Substitutions in a minibinder against the toxin RelE

The target is the addiction module toxin RelE from Campylobacterota.

Target sequence: MKILYSGTFKKSAKKLSKHYKSFKKDLNLFITSLNDNPNQGTKLAQGLYKVRIKNSDNNKGKSAGYRIITYSIIEDEIFLVDIYSKSEMENISDVAIDMIVYEYKKG

Starting binder sequence: NKEEKEELEEAIRIVFIAIKKVKKKIRKLKKGKGKSGFSKKEIEELEARLAILQTQLIKLQFIKVDLFLNSDQ

Here is the predicted structure of the unmutated complex.
């Protein structure tokens, strides 16, 4: 699975990694899972999914952990749009998602 | 540094292309009805090679994550 990251995802991930010591480990576990389950999570729109990832720092399982917004149109490729902690933010804006996906498609 | 990032992206691209080629070859062998023992052995060898390539790609992607988490921007 070829994985691409938005600038927004990288910025959000860096902030989370400073806040949660287990973040890199939890993200790497998700990356490994993509080989078996490339289109996992809840479908938001065509190609767009919201994936629940546990936060090993809080021991509350996937429901209280991180959320990753993914975009996948091409087989074997996935674009990671953004990531956030549910404990810090309820949802990401649909407009923000659309802007990031638009810039990915354009470039 | 910039050179390290560029080398990593090239390595990812090379391994990804190899994965796609091996997957395509496996699909063709399974589609071509090669149910003989010879064809089964070739498919098993290709699937073993695919697993190695997928492991290599995962390792490269861990490095990529490490780079952007540790960069100053």
């Amino acid at each position: 699975m070829k994985i691409l990251y938005s600038g927004t995802f990288k910025k959000s991930a860096k902030k989370l990694s400073k806040h949660y010591k287990s973040f890199k480990k939890d993200l790497n576990l998700f990356i490994t899972s993509l080989n078996d389950n490339p289109n996992q999570g809840t479908k938001l729109a065509q190609g767009l999914y919201k994936v629940r990832i546990k936060n090993s720092d809080n021991n509350k399982g996937k429901s209280a952990g991180y959320r990753i917004i993914t975009y996948s149109i091409i087989e074997d490729e996935i674009f990671l749009v953004d990531i956030y902690s549910k404990s810090e933010m309820e949802n990401i804006s649909d407009v923000a998602i659309d802007m990031i996906v638009y810039e990915y498609k354009k470039g | 540094n910039k050179e390290e990032k560029e080398e990593l992206e090239e390595a990812i691209r090379i391994v990804f292309i190899a994965i796609k080629k091996v997957k395509k070859k496996i699909r063709k062998l399974k589609k071509g009805k090669g149910k003989s023992g010879f064809s089964k052995k070739e498919i098993e060898e290709l699937e073993a090679r695919l697993a190695i390539l997928q492991t290599q790609l995962i390792k490269l992607q861990f490095i990529k994550v490490d780079l952007f988490l540790n960069s100053d921007q």

All structures and binding changes here come from a computational model, not from measurement.

Design 1. Do the substitutions Phe16Gln and Gln61Asp hurt the binder's binding? Prediction: Yes, badly. In the parent sequence, the best design so far, Phe16 on helix 1 rests against target Lys2, Asp76 and Glu77, and Gln61 on helix 2 meets target Ile3. The variant has no reliable docked position. Losing the aromatic ring, or putting a charge beside a hydrophobic residue, could be responsible.

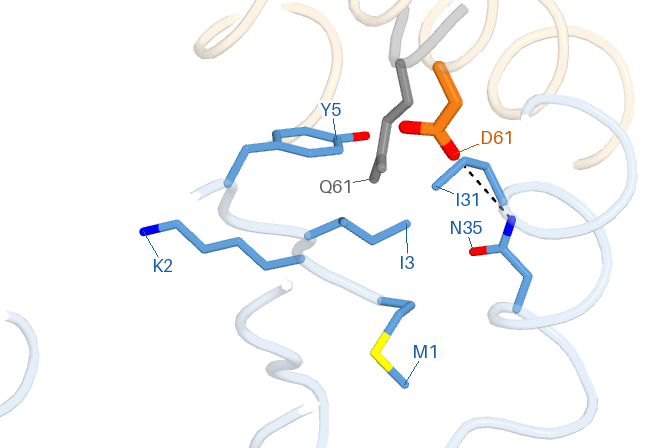
Gln61Asp near target Met1, Lys2 and Ile3, with the old side chain gray, the new one orange and target residues blue. In every panel, a dashed line is a polar contact in that particular model; the text counts only contacts that most of the models share.

Design 2. Assess whether Gln61Arg, Phe68Asp, Leu69Ile and Asp72Leu damage binding to the target. Prediction: They do; binding suffers severely. On the parent's helix 2, Phe68 covers target Tyr5, Phe9 and Lys10, and Leu69 lies against target Ala13, Ser17, Phe23 and Lys24. No dependable complex emerges. Aspartate seems ill suited to that largely nonpolar patch, though the other substitutions may contribute.

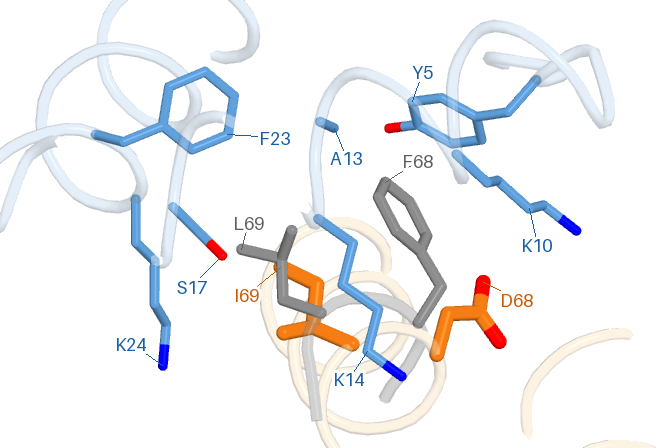
Leu69Ile and Phe68Asp laid onto the parent's pose, near target Tyr5, Lys10, Ala13 and Phe23.

Design 3. With Phe62Leu and Lys64His, is binding to the target tightened or loosened? Prediction: Seemingly neither. On helix 2, Leu62 keeps the phenylalanine's contact with target Asn28 and adds target Ile31, while His64, like the lysine, leans on target Tyr5. Position 62 apparently does not need a ring. The parent sequence stays.

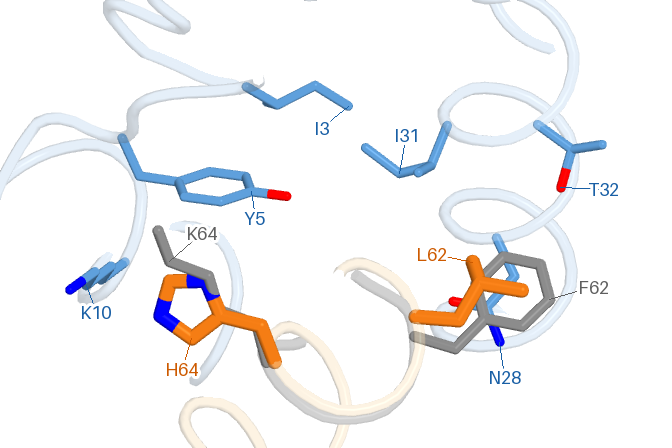
Phe62Leu and Lys64His with target Tyr5, Asn28 and Ile31.

Design 4. What happens to binding in the Ile58Leu, Phe68Met variant? Prediction: It likely goes up. On helix 2, Ile58 touched the target's polar Asn35, whereas Leu58 settles against target Ile31 and Thr32, plausibly a better home for a hydrophobic side chain. Flexible Met68 retains target Tyr5, Phe9 and Lys10. Neither substitution is tested alone, and both enter the parent sequence.

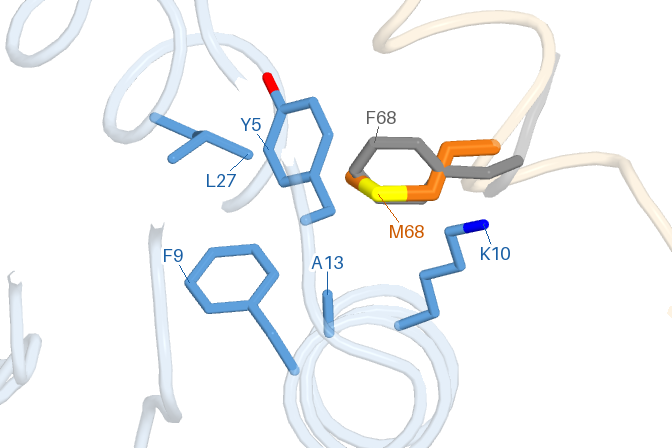
Phe68Met with target Tyr5, Phe9 and Lys10.

Design 5. Do Glu7Arg and Ile63Lys hurt binding? Prediction: No, it is essentially unchanged. Neither position 7 on helix 1 nor position 63 on helix 2 touches the target consistently, before or after, which probably explains why the added positive charge matters so little. Neither substitution is kept.

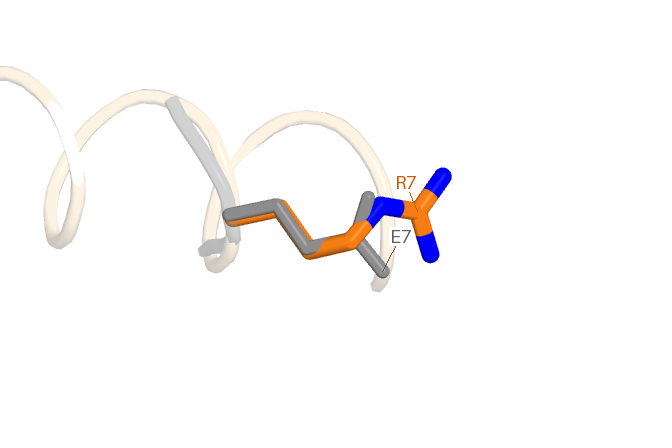
Glu7Arg, with no target residue near enough to draw.

Design 6. Assess whether Lys20Arg, Phe62Lys, Lys64His and Met68Phe damage binding. Prediction: They do; binding suffers. His64 lacks the hydrogen bond that Lys64 makes to the backbone of target Ile3 in this parent, and Phe68 misses target Phe9. Binder Lys5 also comes near target Lys10, a like charge. These costs may outweigh the new hydrogen bond from Lys62 to target Thr32. Position 20 stays clear of the target.

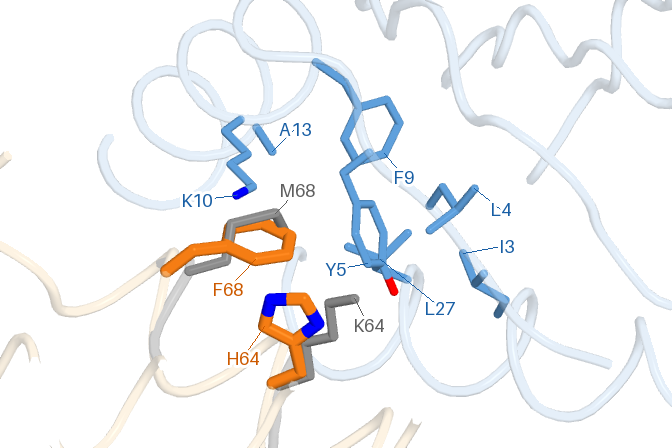
Met68Phe and Lys64His with target Ile3, Tyr5, Phe9 and Lys10.

Design 7. With Leu57Met and Phe62Leu, is binding tightened or loosened? Prediction: Tightened, by the look of it. On helix 2, Leu57 reached only target Met1, but the longer methionine also reaches target Lys2, as binder Ile12 and Gln61 now do. Leu62 still meets target Asn28. Fuller packing around the target's Lys2 may explain the gain, although Met57 is not tested alone. This becomes the parent sequence.

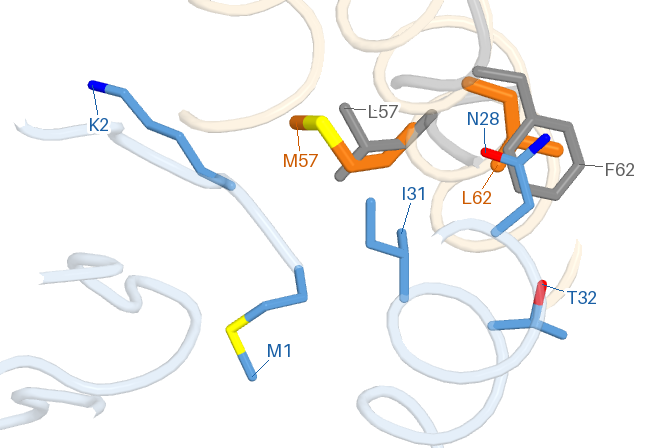
Leu57Met and Phe62Leu with target Met1, Lys2 and Asn28.

Design 8. What happens to binding with Met57Phe, Lys64Val, Met68Leu and Leu69Met? Prediction: It likely falls sharply. Phe57 preserves the contacts with target Met1 and Lys2, but Val64 has no side-chain group to hydrogen-bond with the backbone of target Ile3. Leu68 loses target Phe9, and Met69 loses target Ala13 and Ser17. Being hydrophobic seems insufficient here; shape probably matters too.

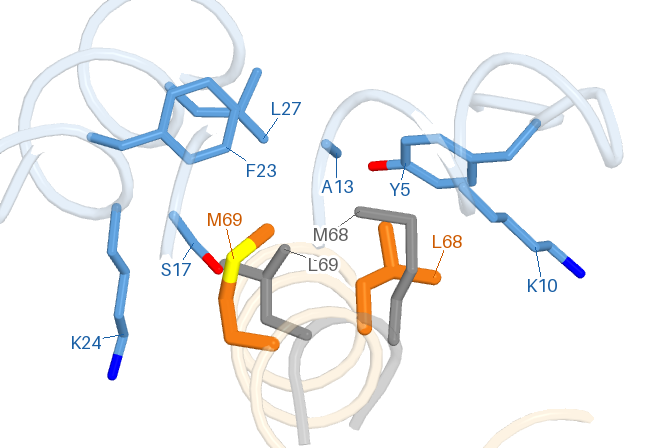
Leu69Met and Met68Leu with target Tyr5, Ala13, Ser17 and Phe23.

Design 9. Do Lys20Gln and Lys23Leu hurt binding? Prediction: No, it stays about the same. Helix 1 gives up the salt bridges from Lys23 to Glu75 and Asp76 in an acidic target loop. In exchange, Leu23 rests on target Glu75, and Gln20 hydrogen-bonds to that residue's backbone, where Lys20 had no lasting contact. The trade appears even, and the parent sequence stays.

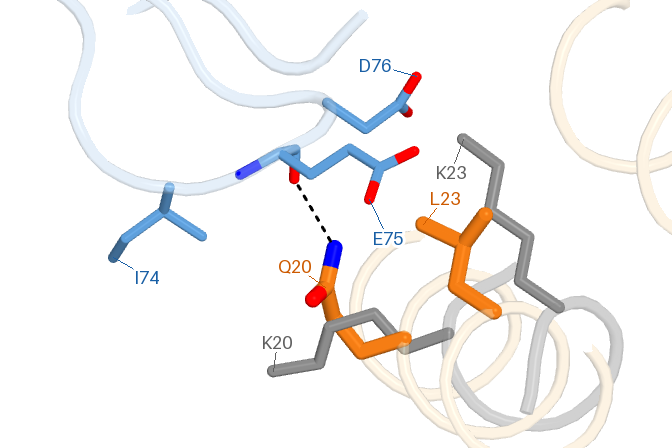
Lys23Leu and Lys20Gln with target Ile74, Glu75 and Asp76.

Design 10. Assess whether Leu58Gln, Lys64Gln, Met68Arg and Asp72His damage binding. Prediction: They do, and heavily. The model cannot place this binder with confidence. Polar groups replace Leu58, which lay on target Ile31 and Thr32, and Met68, whose neighbors included target Phe9 and the positive Lys10. Lost hydrophobic packing and charge repulsion are plausible causes. Asp72, in a binder loop, only grazed target Lys14.

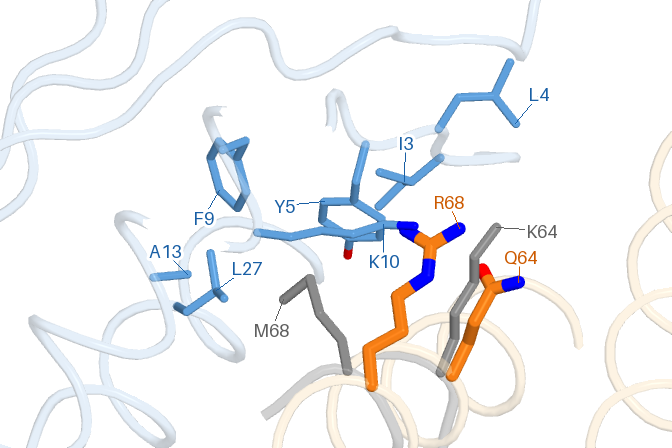
Met68Arg and Lys64Gln laid onto the parent's pose, near target Ile3, Tyr5, Phe9 and Lys10.

Design 11. With Ala11Glu, Lys20Gln, Lys23Leu and Gln54Arg, is binding tightened or loosened? Prediction: Tightened, it appears. Gln20 and Leu23 repeat their contacts from design 9. On helix 2, Gln54 merely brushed target Asn35, but Arg54 forms salt bridges with target Glu75 and Asp76, taking over the role of Lys23. Since the 20/23 pair was neutral and Glu11 makes no regular target contact, arginine is the likeliest contributor, though it is not isolated. All four join the parent sequence.

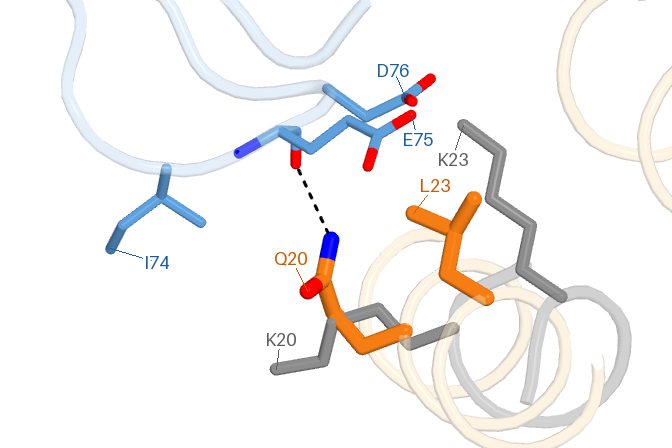
Lys23Leu and Lys20Gln beside target Glu75 and Asp76.

Design 12. What happens to binding in the Phe16Tyr, Ile19Thr, Arg54Phe, Leu62Ala variant? Prediction: It likely drops steeply. The binder shifts on the target. Tyr16 hydrogen-bonds to target Asp76 but leaves target Lys2 and Glu77, and Thr19 loses the isoleucine's contact with target Asp76. Phe54 lies on target Thr32 and cannot form salt bridges, while binder Gln20 and Leu23 part from target Glu75. A weakened hold on the acidic loop may underlie the loss.

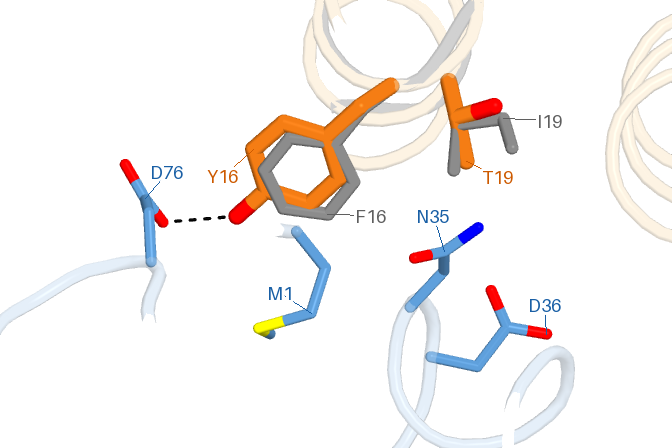
Phe16Tyr and Ile19Thr near target Met1, Asn35 and Asp76, with the old binder laid onto the new pose.

Design 13. Do Gln61Asn and Asp66Ser hurt binding? Prediction: No, it barely moves. Asn61 still touches target Ile3, but hydrogen-bonds to the backbone of target Met1 instead of Ile3. On helix 2, Ser66 replaces a salt bridge to target Lys24 with a hydrogen bond. Each position keeps a polar partner, which may be enough. The parent sequence stays.

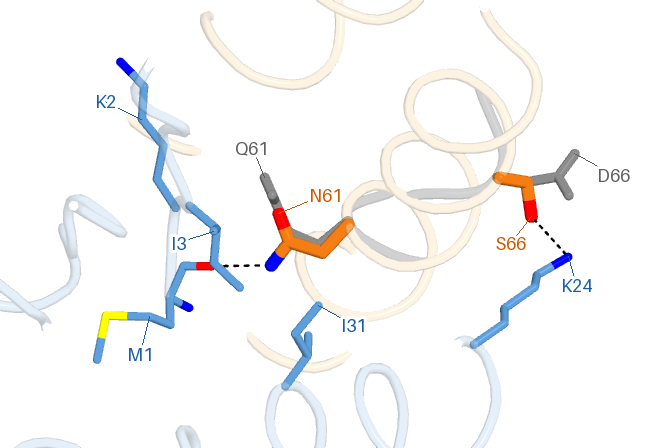
Gln61Asn and Asp66Ser with target Met1, Ile3 and Lys24.

Design 14. Assess whether Phe16Leu, Leu62Ile, Leu69Phe and Gln73His damage binding. Prediction: They do; binding is much weaker. Phe69 keeps the leucine's partners and adds target Lys14 and Leu27. However, Leu16 loses target Asp76, binder Met68 loses target Phe9, and binder Gln20 loses its hydrogen bond to target Glu75. The bulkier ring might unsettle the fit, but the contacts do not single out a cause.

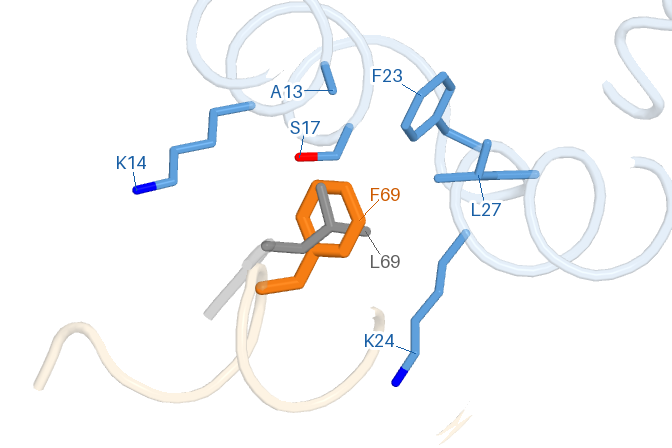
Leu69Phe with target Ala13, Lys14, Phe23 and Leu27.

Design 15. With Phe16Leu, Thr55Ala, Met57Phe and Val65Pro, is binding tightened or loosened? Prediction: Greatly loosened, by the look of it. No credible binding arrangement is found. Val65 sat against target Leu27, and proline, which cannot donate a backbone hydrogen bond, may distort helix 2 there. Leu16 and Phe57 are also suspects, each having appeared in an earlier design with much weaker predicted binding.

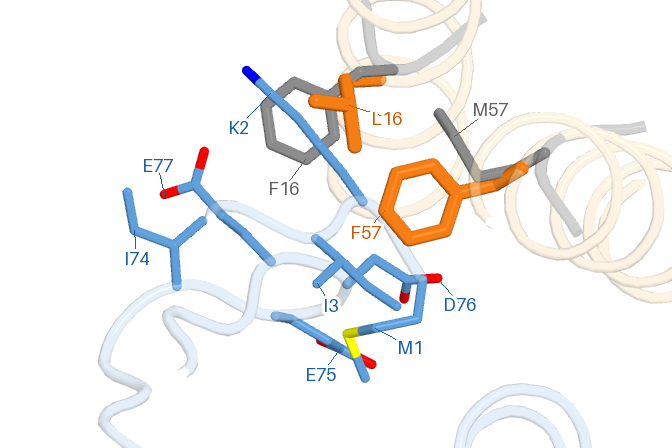
Phe16Leu and Met57Phe laid onto the parent's pose, near target Met1, Lys2, Asp76 and Glu77.

Design 16. What happens to binding with Gln20Tyr, Arg54Leu, Leu62Phe and Asp66Gly? Prediction: It likely goes far down. The variant's placement is uncertain. It replaces Gln20, which bonded to the backbone of target Glu75, and removes the charges that paired Arg54 with target Glu75 and Asp76, and Asp66 with target Lys24. Glycine may also destabilize helix 2. Phe62, present in earlier parents, is a less likely cause.

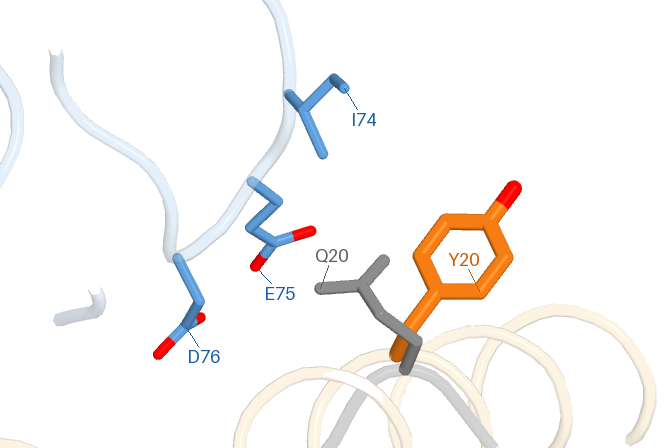
Gln20Tyr laid onto the parent's pose, near target Ile74, Glu75 and Asp76.

The best overall is design 11, with a confidently modelled interface and much stronger predicted binding than the start. It carries Ala11Glu, Lys20Gln, Lys23Leu, Gln54Arg, Leu57Met, Ile58Leu, Phe62Leu and Phe68Met.

Final binder sequence: NKEEKEELEEEIRIVFIAIQKVLKKIRKLKKGKGKSGFSKKEIEELEARLAILRTQMLKLQLIKVDLMLNSDQ

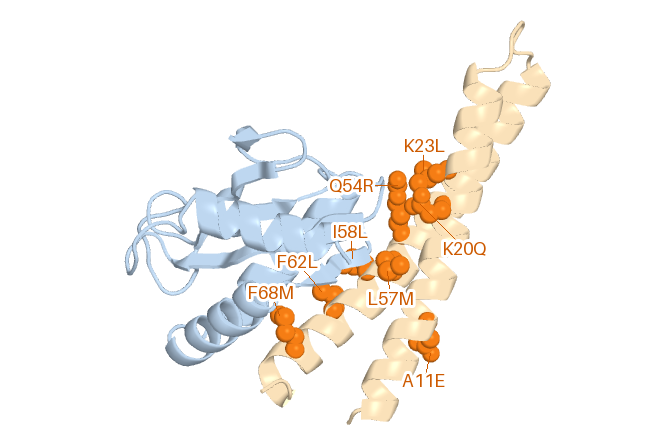
The whole final complex, with the target pale blue, the binder pale orange and side chains that differ from the start as orange spheres.

For this target, the predictions favor well-fitted hydrophobic side chains along binder helix 2: Met57 on target Met1 and Lys2, Leu58 on target Ile31 and Thr32, Val65 on target Leu27, Met68 on target Tyr5 and Phe9, and Leu69 among target Ala13, Ser17, Phe23 and Lys24. Leucine or phenylalanine can serve at 62. On helix 1, they favor keeping Phe16 against target Lys2, Asp76 and Glu77.

They also favor positive charge facing target Glu75 and Asp76, supplied by binder Arg54 and Arg27, with Gln20 and Leu23 alongside. Binder Gln61 and Lys64 hydrogen-bond to the backbone of target Ile3, and a neutral amide appears to suit position 61. Position 66 tolerates aspartate or serine opposite target Lys24.

The predictions argue against charges at 61 or 68, replacing Phe16 or Leu69, losing Arg54, and putting proline or glycine into helix 2. Each was tried only alongside other substitutions, so these cautions remain inferences.